# A minibinder at the surface of a cyclic nucleotide-binding domain

The target is a cyclic nucleotide-binding domain-containing protein.

Target sequence: MALDDDILILSSVKLFQGFTQEQLRLLAFGAETTVLQADHKLYREDDVADSAYIVVSGLITLYRELGGERVPIGTAGPGTMLSELALIADTNRLTSASAAVDSEVIRLSRKMFHRILEEYPEIAVLLHERILEEFQQMIARIEELAPRFTG

Starting binder: DLLKKLIKFLDKLLDADPDDEEKELIADFVVLAKPYYYVKAFMSGDGDPDFYEFLDILNELEKAVKKGDDDAFKKALKELKKLVKEIMKEDE

All structures and outcomes here are computed by a structural model, and none has been verified by measurement.

## Along binder helix 2

The first step makes E24F and Y38F in the binder's second helix. The model cannot place the starting design reliably, so neither old residue has known partners. For this variant, the interface is predicted to bind worse. Its placement is also uncertain, leaving no contacts to explain the result, and the starting design remains the incumbent, the best so far.

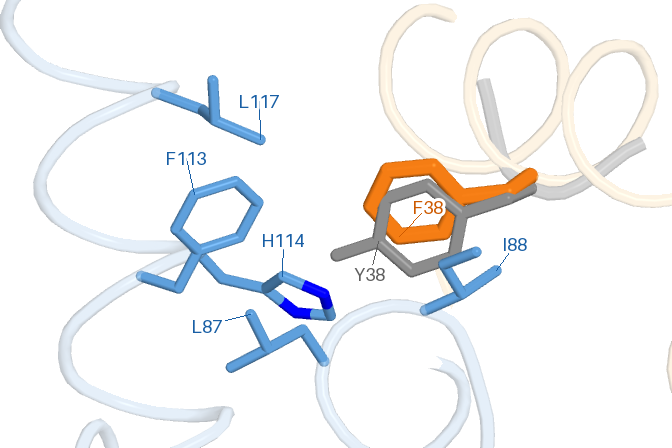
Y38F near target I88, H114 and L117, with the old binder laid onto the new pose, the old side chain gray, the new one orange and target residues blue. Here and below, any dashes link polar atoms that lie close in one sampled model; the discussion ignores those that don't recur across predictions.

The next step pairs E24F with P35A, again with no known contacts to lose. The computed verdict is stabilizing for binding, and both substitutions are kept. The binder now has a defined position: F24 lies against target R64, I73, L94 and T95, and A35 against target L85 and I88. Proline lacks the amide hydrogen a helix needs, so removing it plausibly helps helix 2 lie along the target, though neither substitution is tested alone.

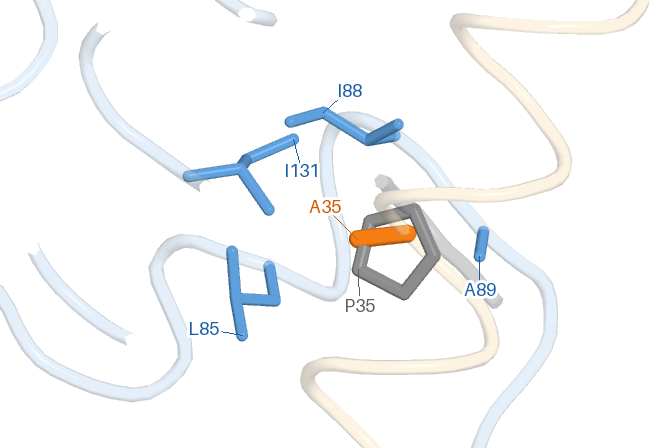
P35A beside target L85, I88, A89 and I131.

L32K, A33G and K34Y follow. Binder L32 sits among target L85, I131, E134 and F135, A33 touches F135, and K34 grazes target A89, D90 and T91. With this trio included, the binder is expected to fall far below the incumbent. The model can no longer place it. A charge in a largely hydrophobic patch and a helix-loosening glycine are both plausible causes.

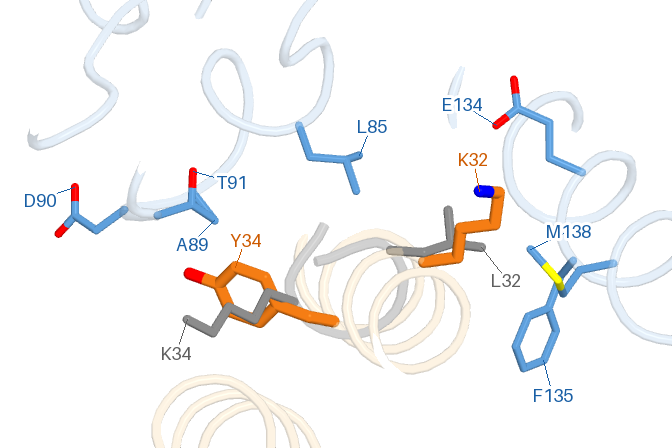
L32K and K34Y with target L85, A89, D90, T91, E134 and F135.

F29Y and F42Y each add a hydroxyl. Binder F29 rests on target F135 and M138, and F42 on target L117, E118, P121 and A124. The variant is predicted to bind about the same and is not adopted. Y29 additionally reaches I139 and I142, while Y42 hydrogen-bonds to the L117 backbone but leaves E118 and P121. Binder Y38 also loses a hydrogen bond to target H114, so gains and losses may cancel.

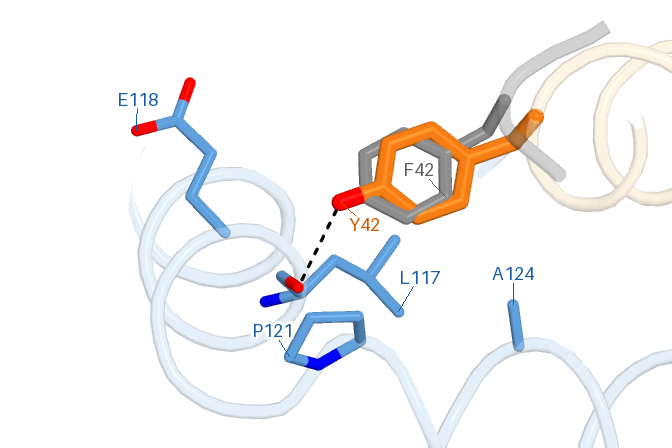
F42Y with target L117, E118, P121 and A124.

The next step combines D28K and V39L. Binder D28 only brushes target L94 and M138, whereas V39 meets target A124, L127, H128 and I131. The pair is predicted to stabilize binding and enters the incumbent. K28 settles against L94, L39 trades I131 for I88, and binder K12 gains a salt bridge to target E143. Longer side chains may span the gap better at both sites.

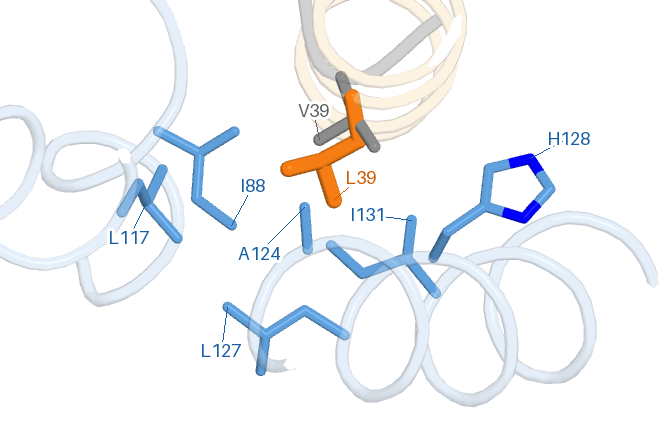
V39L among target I88, A124, L127, H128 and I131.

L32I comes alone, at the residue touching target L85, I131, E134 and F135. As long as it is included, the binder is expected to outbind the incumbent, so it is kept. I32 exchanges I131 for M138, while binder K12 gives up its salt bridge and moves against target A146. Leucine and isoleucine are isomers, so the gain probably reflects shape.

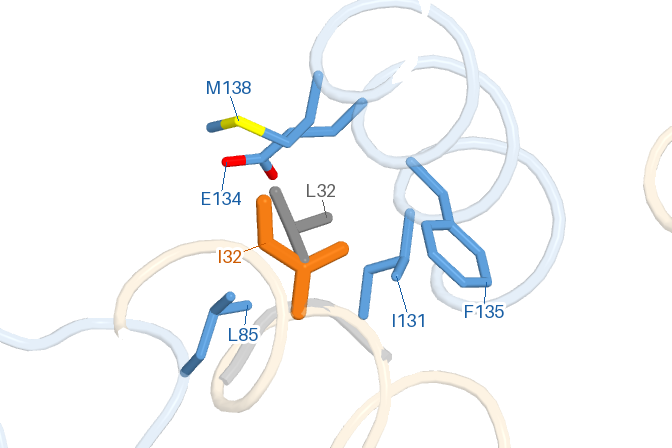
L32I with target L85, I131, E134, F135 and M138.

## The flanks of the helix 2 contact

F29V and M43A shrink two binder side chains, F29 against target F135 and M138, and M43 against target A124, V125 and H128. For this variant, the modelled interface binds worse. V29 keeps its partners, but A43 no longer reaches H128, and binder Y36 loses target F135. The smaller residues probably leave the interface underfilled.

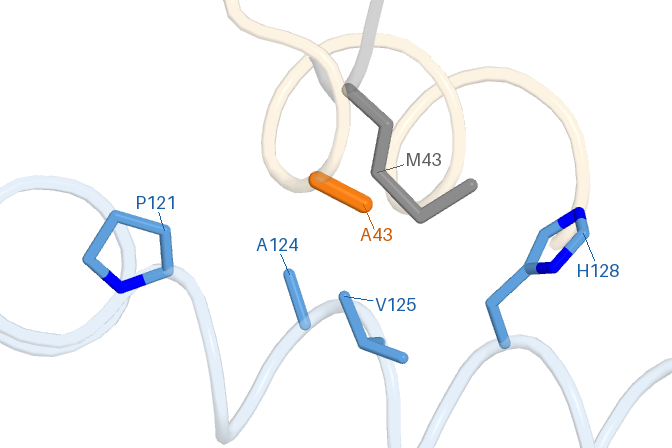
M43A with target P121, A124, V125 and H128.

F24K and A33L alter the binder's ring against target R64, L94 and T95 and its methyl group against target F135. The predicted effect is destabilizing. L33 still touches only F135, while K24 loses L94 and T95 and brings a positive charge close to R64. Repulsion and lost packing make position 24 the likelier cause.

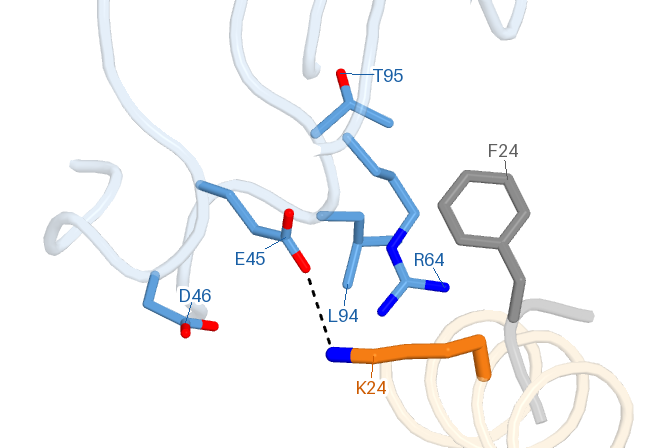
F24K near target D46, R64, L94 and T95.

The next step joins F9W, D20Q and F42Y. Binder F9 touches target I142, D20 skims target R64, and F42 covers target L117, E118, P121 and A124. With these substitutions, the binder is expected to underperform the incumbent. W9 finds no new partner, and Q20 shifts to target L66. Y42 again bonds to the L117 backbone while leaving E118 and P121, and binder Y38 again loses its bond to target H114. The tyrosine's hydrogen bond seems to come at a price.

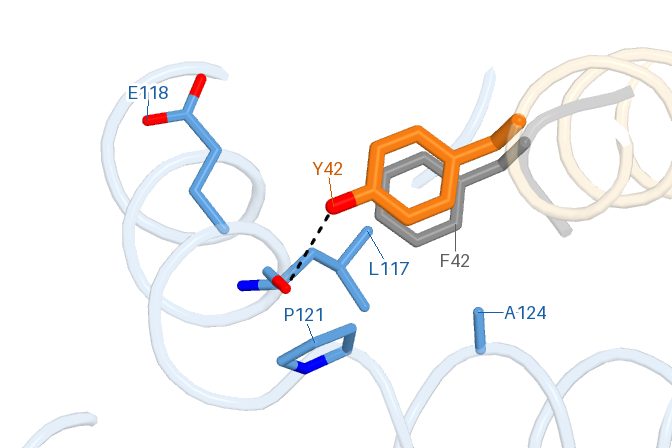
F42Y beside target L117, E118, P121 and A124.

A35Y, K40Q and M43I come together. Binder A35 nestles among target L85, I88 and I131, K40 leans on target H128, and M43 meets A124, V125 and H128. The variant is predicted to bind far worse, and its placement becomes unreliable. A tyrosine ring probably cannot fit where alanine sits, although the other substitutions may contribute.

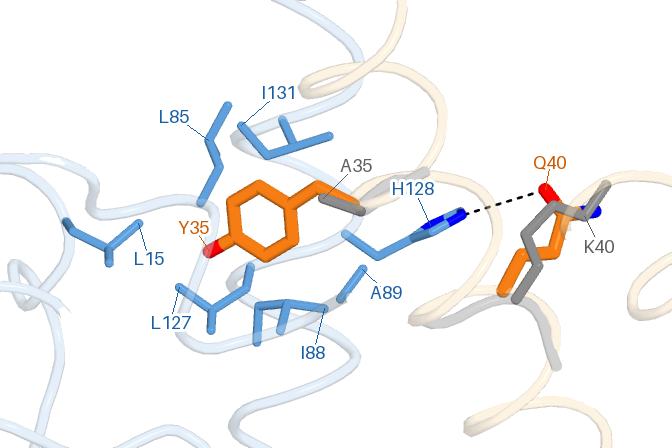
A35Y and K40Q with target L85, I88, L127, H128 and I131.

K28M removes the charge from a binder side chain now lying on target L94 and M138. The computed verdict is neutral for binding, and lysine stays. M28 keeps both partners, suggesting that a long nonpolar stem matters more here than the charged tip.

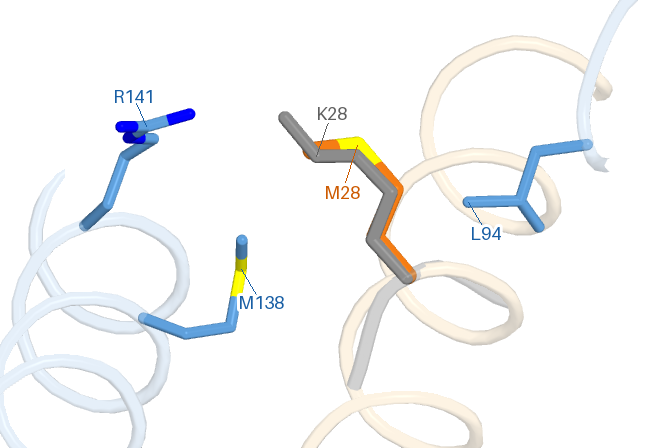
K28M with target L94, M138 and R141.

## The rim and the patch around target H128

The next step makes L2A, E22L and E62L. Binder L2, in helix 1, touches target L132 and F135, while E22 and E62 make only glancing contact with target L145 and N92, respectively. With this set, the binder is expected to trail the incumbent. A2 touches only target Q136, and neither new leucine finds a steady partner. Useful hydrophobic contact appears to have been exchanged for idle hydrophobic surface.

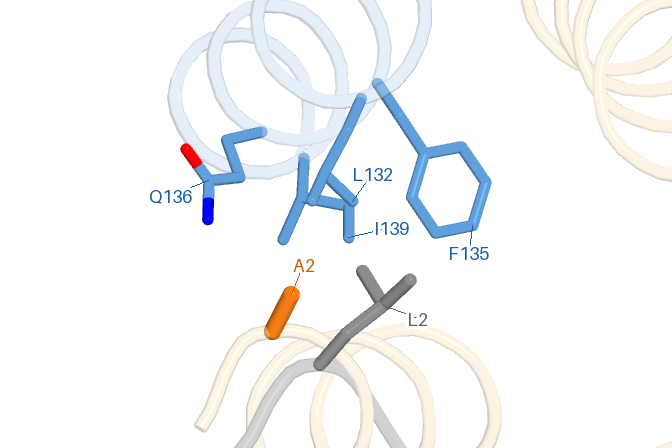
L2A with target L132, F135, Q136 and I139.

K12S, F24Q and Y38T introduce smaller polar residues. Binder K12 touches target A146, and F24 covers target R64, L94 and T95. Y38 rests on target I88 and H114, hydrogen-bonding to the latter. For this variant, the interface is predicted to bind worse. S12 makes only faint contact, Q24 retains just R64, and T38 just I88. Binder I32 and A35 also lose target L85, suggesting that the loosening spreads to the center.

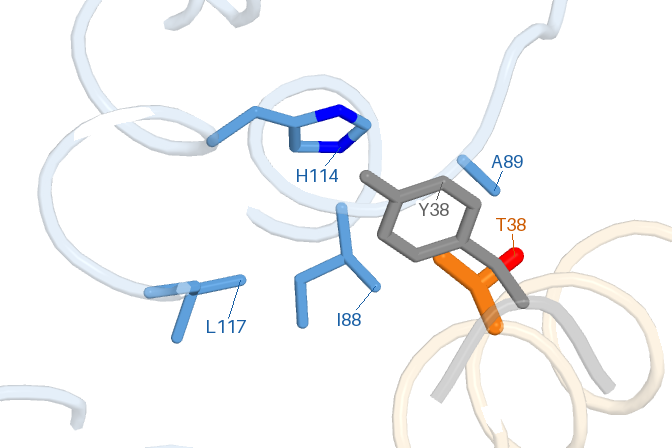
Y38T with target I88, A89, H114 and L117.

L2M, D20Y and M43Y replace binder L2 on target L132 and F135, D20 at the edge of target R64, and M43 on target A124, V125 and H128. The modelled effect is strongly destabilizing. M2 slips off its partners, Y20 meets target L66 and V71, and Y43 keeps methionine's neighbors. The weakened contact at position 2 may contribute, but the contacts do not explain so large a drop.

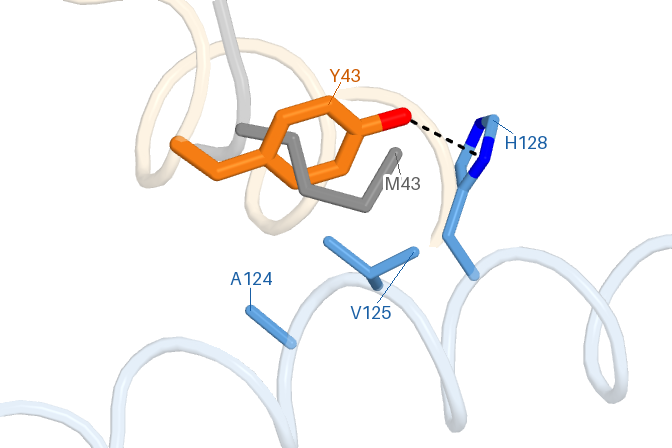
M43Y with target A124, V125 and H128.

The next step pairs M43Y with K28L, changing the binder's contacts with target A124, V125 and H128 and with target L94 and M138. With both included, the binder is expected to fall far short of the incumbent. L28 keeps its partners and Y43 even hydrogen-bonds to H128, but binder F42 loses target P121. Y43 is common to two large declines, which suggests that its rigid ring fits poorly, though it is never isolated.

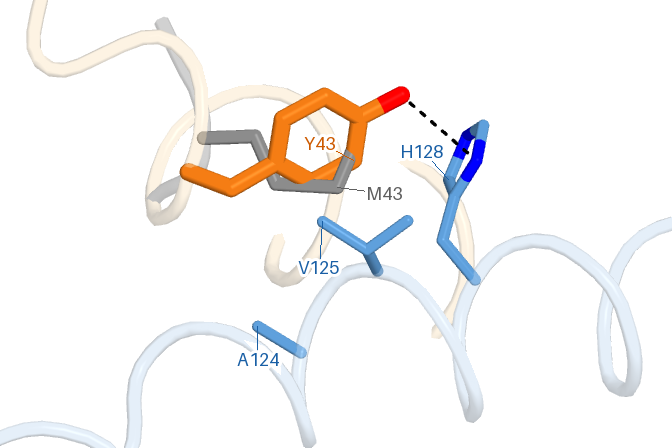
M43Y beside target A124, V125 and H128.

F29L and M43L put leucine in place of the binder's ring on target F135 and M138 and its methionine on target A124, V125 and H128. This variant is predicted to bind better and becomes the incumbent. L29 adds target I139 and I142, L43 keeps all its partners, and binder K12 regains its salt bridge to target E143. Tyrosine at 29 reached the same residues without a net gain, so fit probably matters more than reach alone.

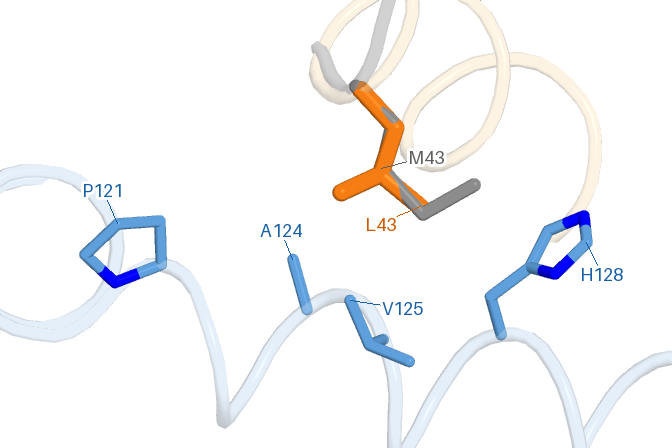
M43L with target P121, A124, V125 and H128.

## The contacts near target H114 and the C-terminus

The next step makes L14I, Y38F and V65I. Binder L14 and V65 have no lasting target contact, while Y38 lies on target I88 and H114 and hydrogen-bonds to H114. The computed verdict is stabilizing, and all three are kept. F38 preserves the packing without the bond, so the hydroxyl appears dispensable. I14 and I65 stay off the target and may act through the binder's fold. The contacts do not settle the cause, but Y38F, part of a decline in the first step, is acceptable in this setting.

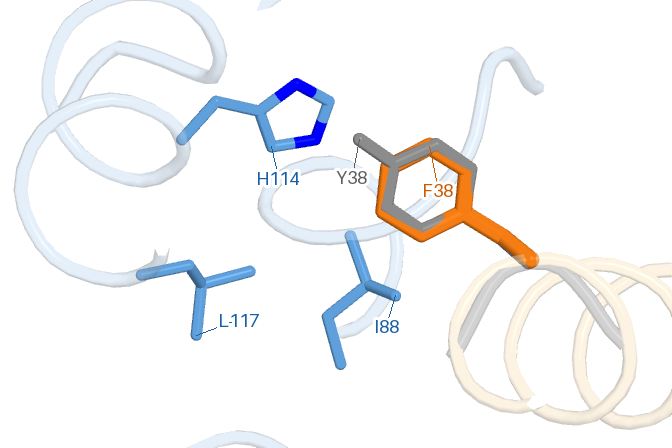
Y38F with target I88, H114 and L117.

F9L, D17N and N59S follow. Binder F9 now touches target I139, I142 and E143, D17 has a backbone hydrogen bond to target R148, and N59 has no steady partner. With these included, the binder is expected to outbind the incumbent, and they are adopted. L9 keeps the same neighbors, and S59 remains off the target. N17 forms backbone-to-backbone hydrogen bonds with target F149 and G151 and touches T150. Binder P18 and E22 gain contact with F149, although E22 loses a salt bridge to R148. A closer fit between this loop and the target's tail plausibly explains the gain.

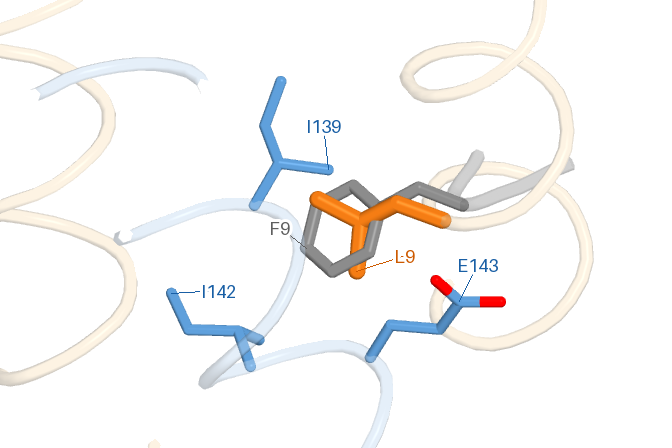
F9L with target I139, I142 and E143.

## The assembled interface

This last variant is the best overall. It is confidently placed on the target and is predicted to bind far better than the starting design.

Final binder: DLLKKLIKLLDKLIDANPDDEEKFLIAKLVVIAKAYYFLKAFLSGDGDPDFYEFLDILSELEKAIKKGDDDAFKKALKELKKLVKEIMKEDE

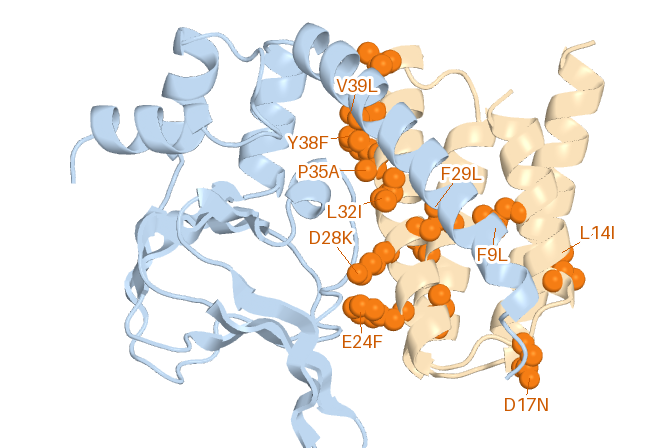
The final complex, with the target pale blue, the binder pale orange and side chains that differ from the start as orange spheres.

The predictions favor an unbroken helix 2 with a closely fitted hydrophobic face. At its center they favor a small residue at binder position 35, against target L85, I88 and I131. Medium aliphatic residues suit the surrounding sites: L29 and I32 near target F135 and M138, and L39 and L43 near target A124 and H128. Phenylalanines flank these, with binder F24 on target R64, L94 and T95, F38 on target I88 and H114, and F42 on target L117 and P121. Position 28 accepts lysine or methionine against target L94.

At the rim, the predictions favor binder L2 on target L132 and F135, L9 on target I139 and I142, lysines at 8 and 12 paired with target E143, and N17 bonding through its backbone to the target's tail.

They disfavor designs with proline or a bulky ring at binder position 35, lysine at 24 or 32, tyrosine at 43, or shortened side chains at 2, 24, 38 and 43, although these lessons come from combined substitutions. On this target, well-fitted nonpolar packing appears to count for more than an extra side-chain hydrogen bond.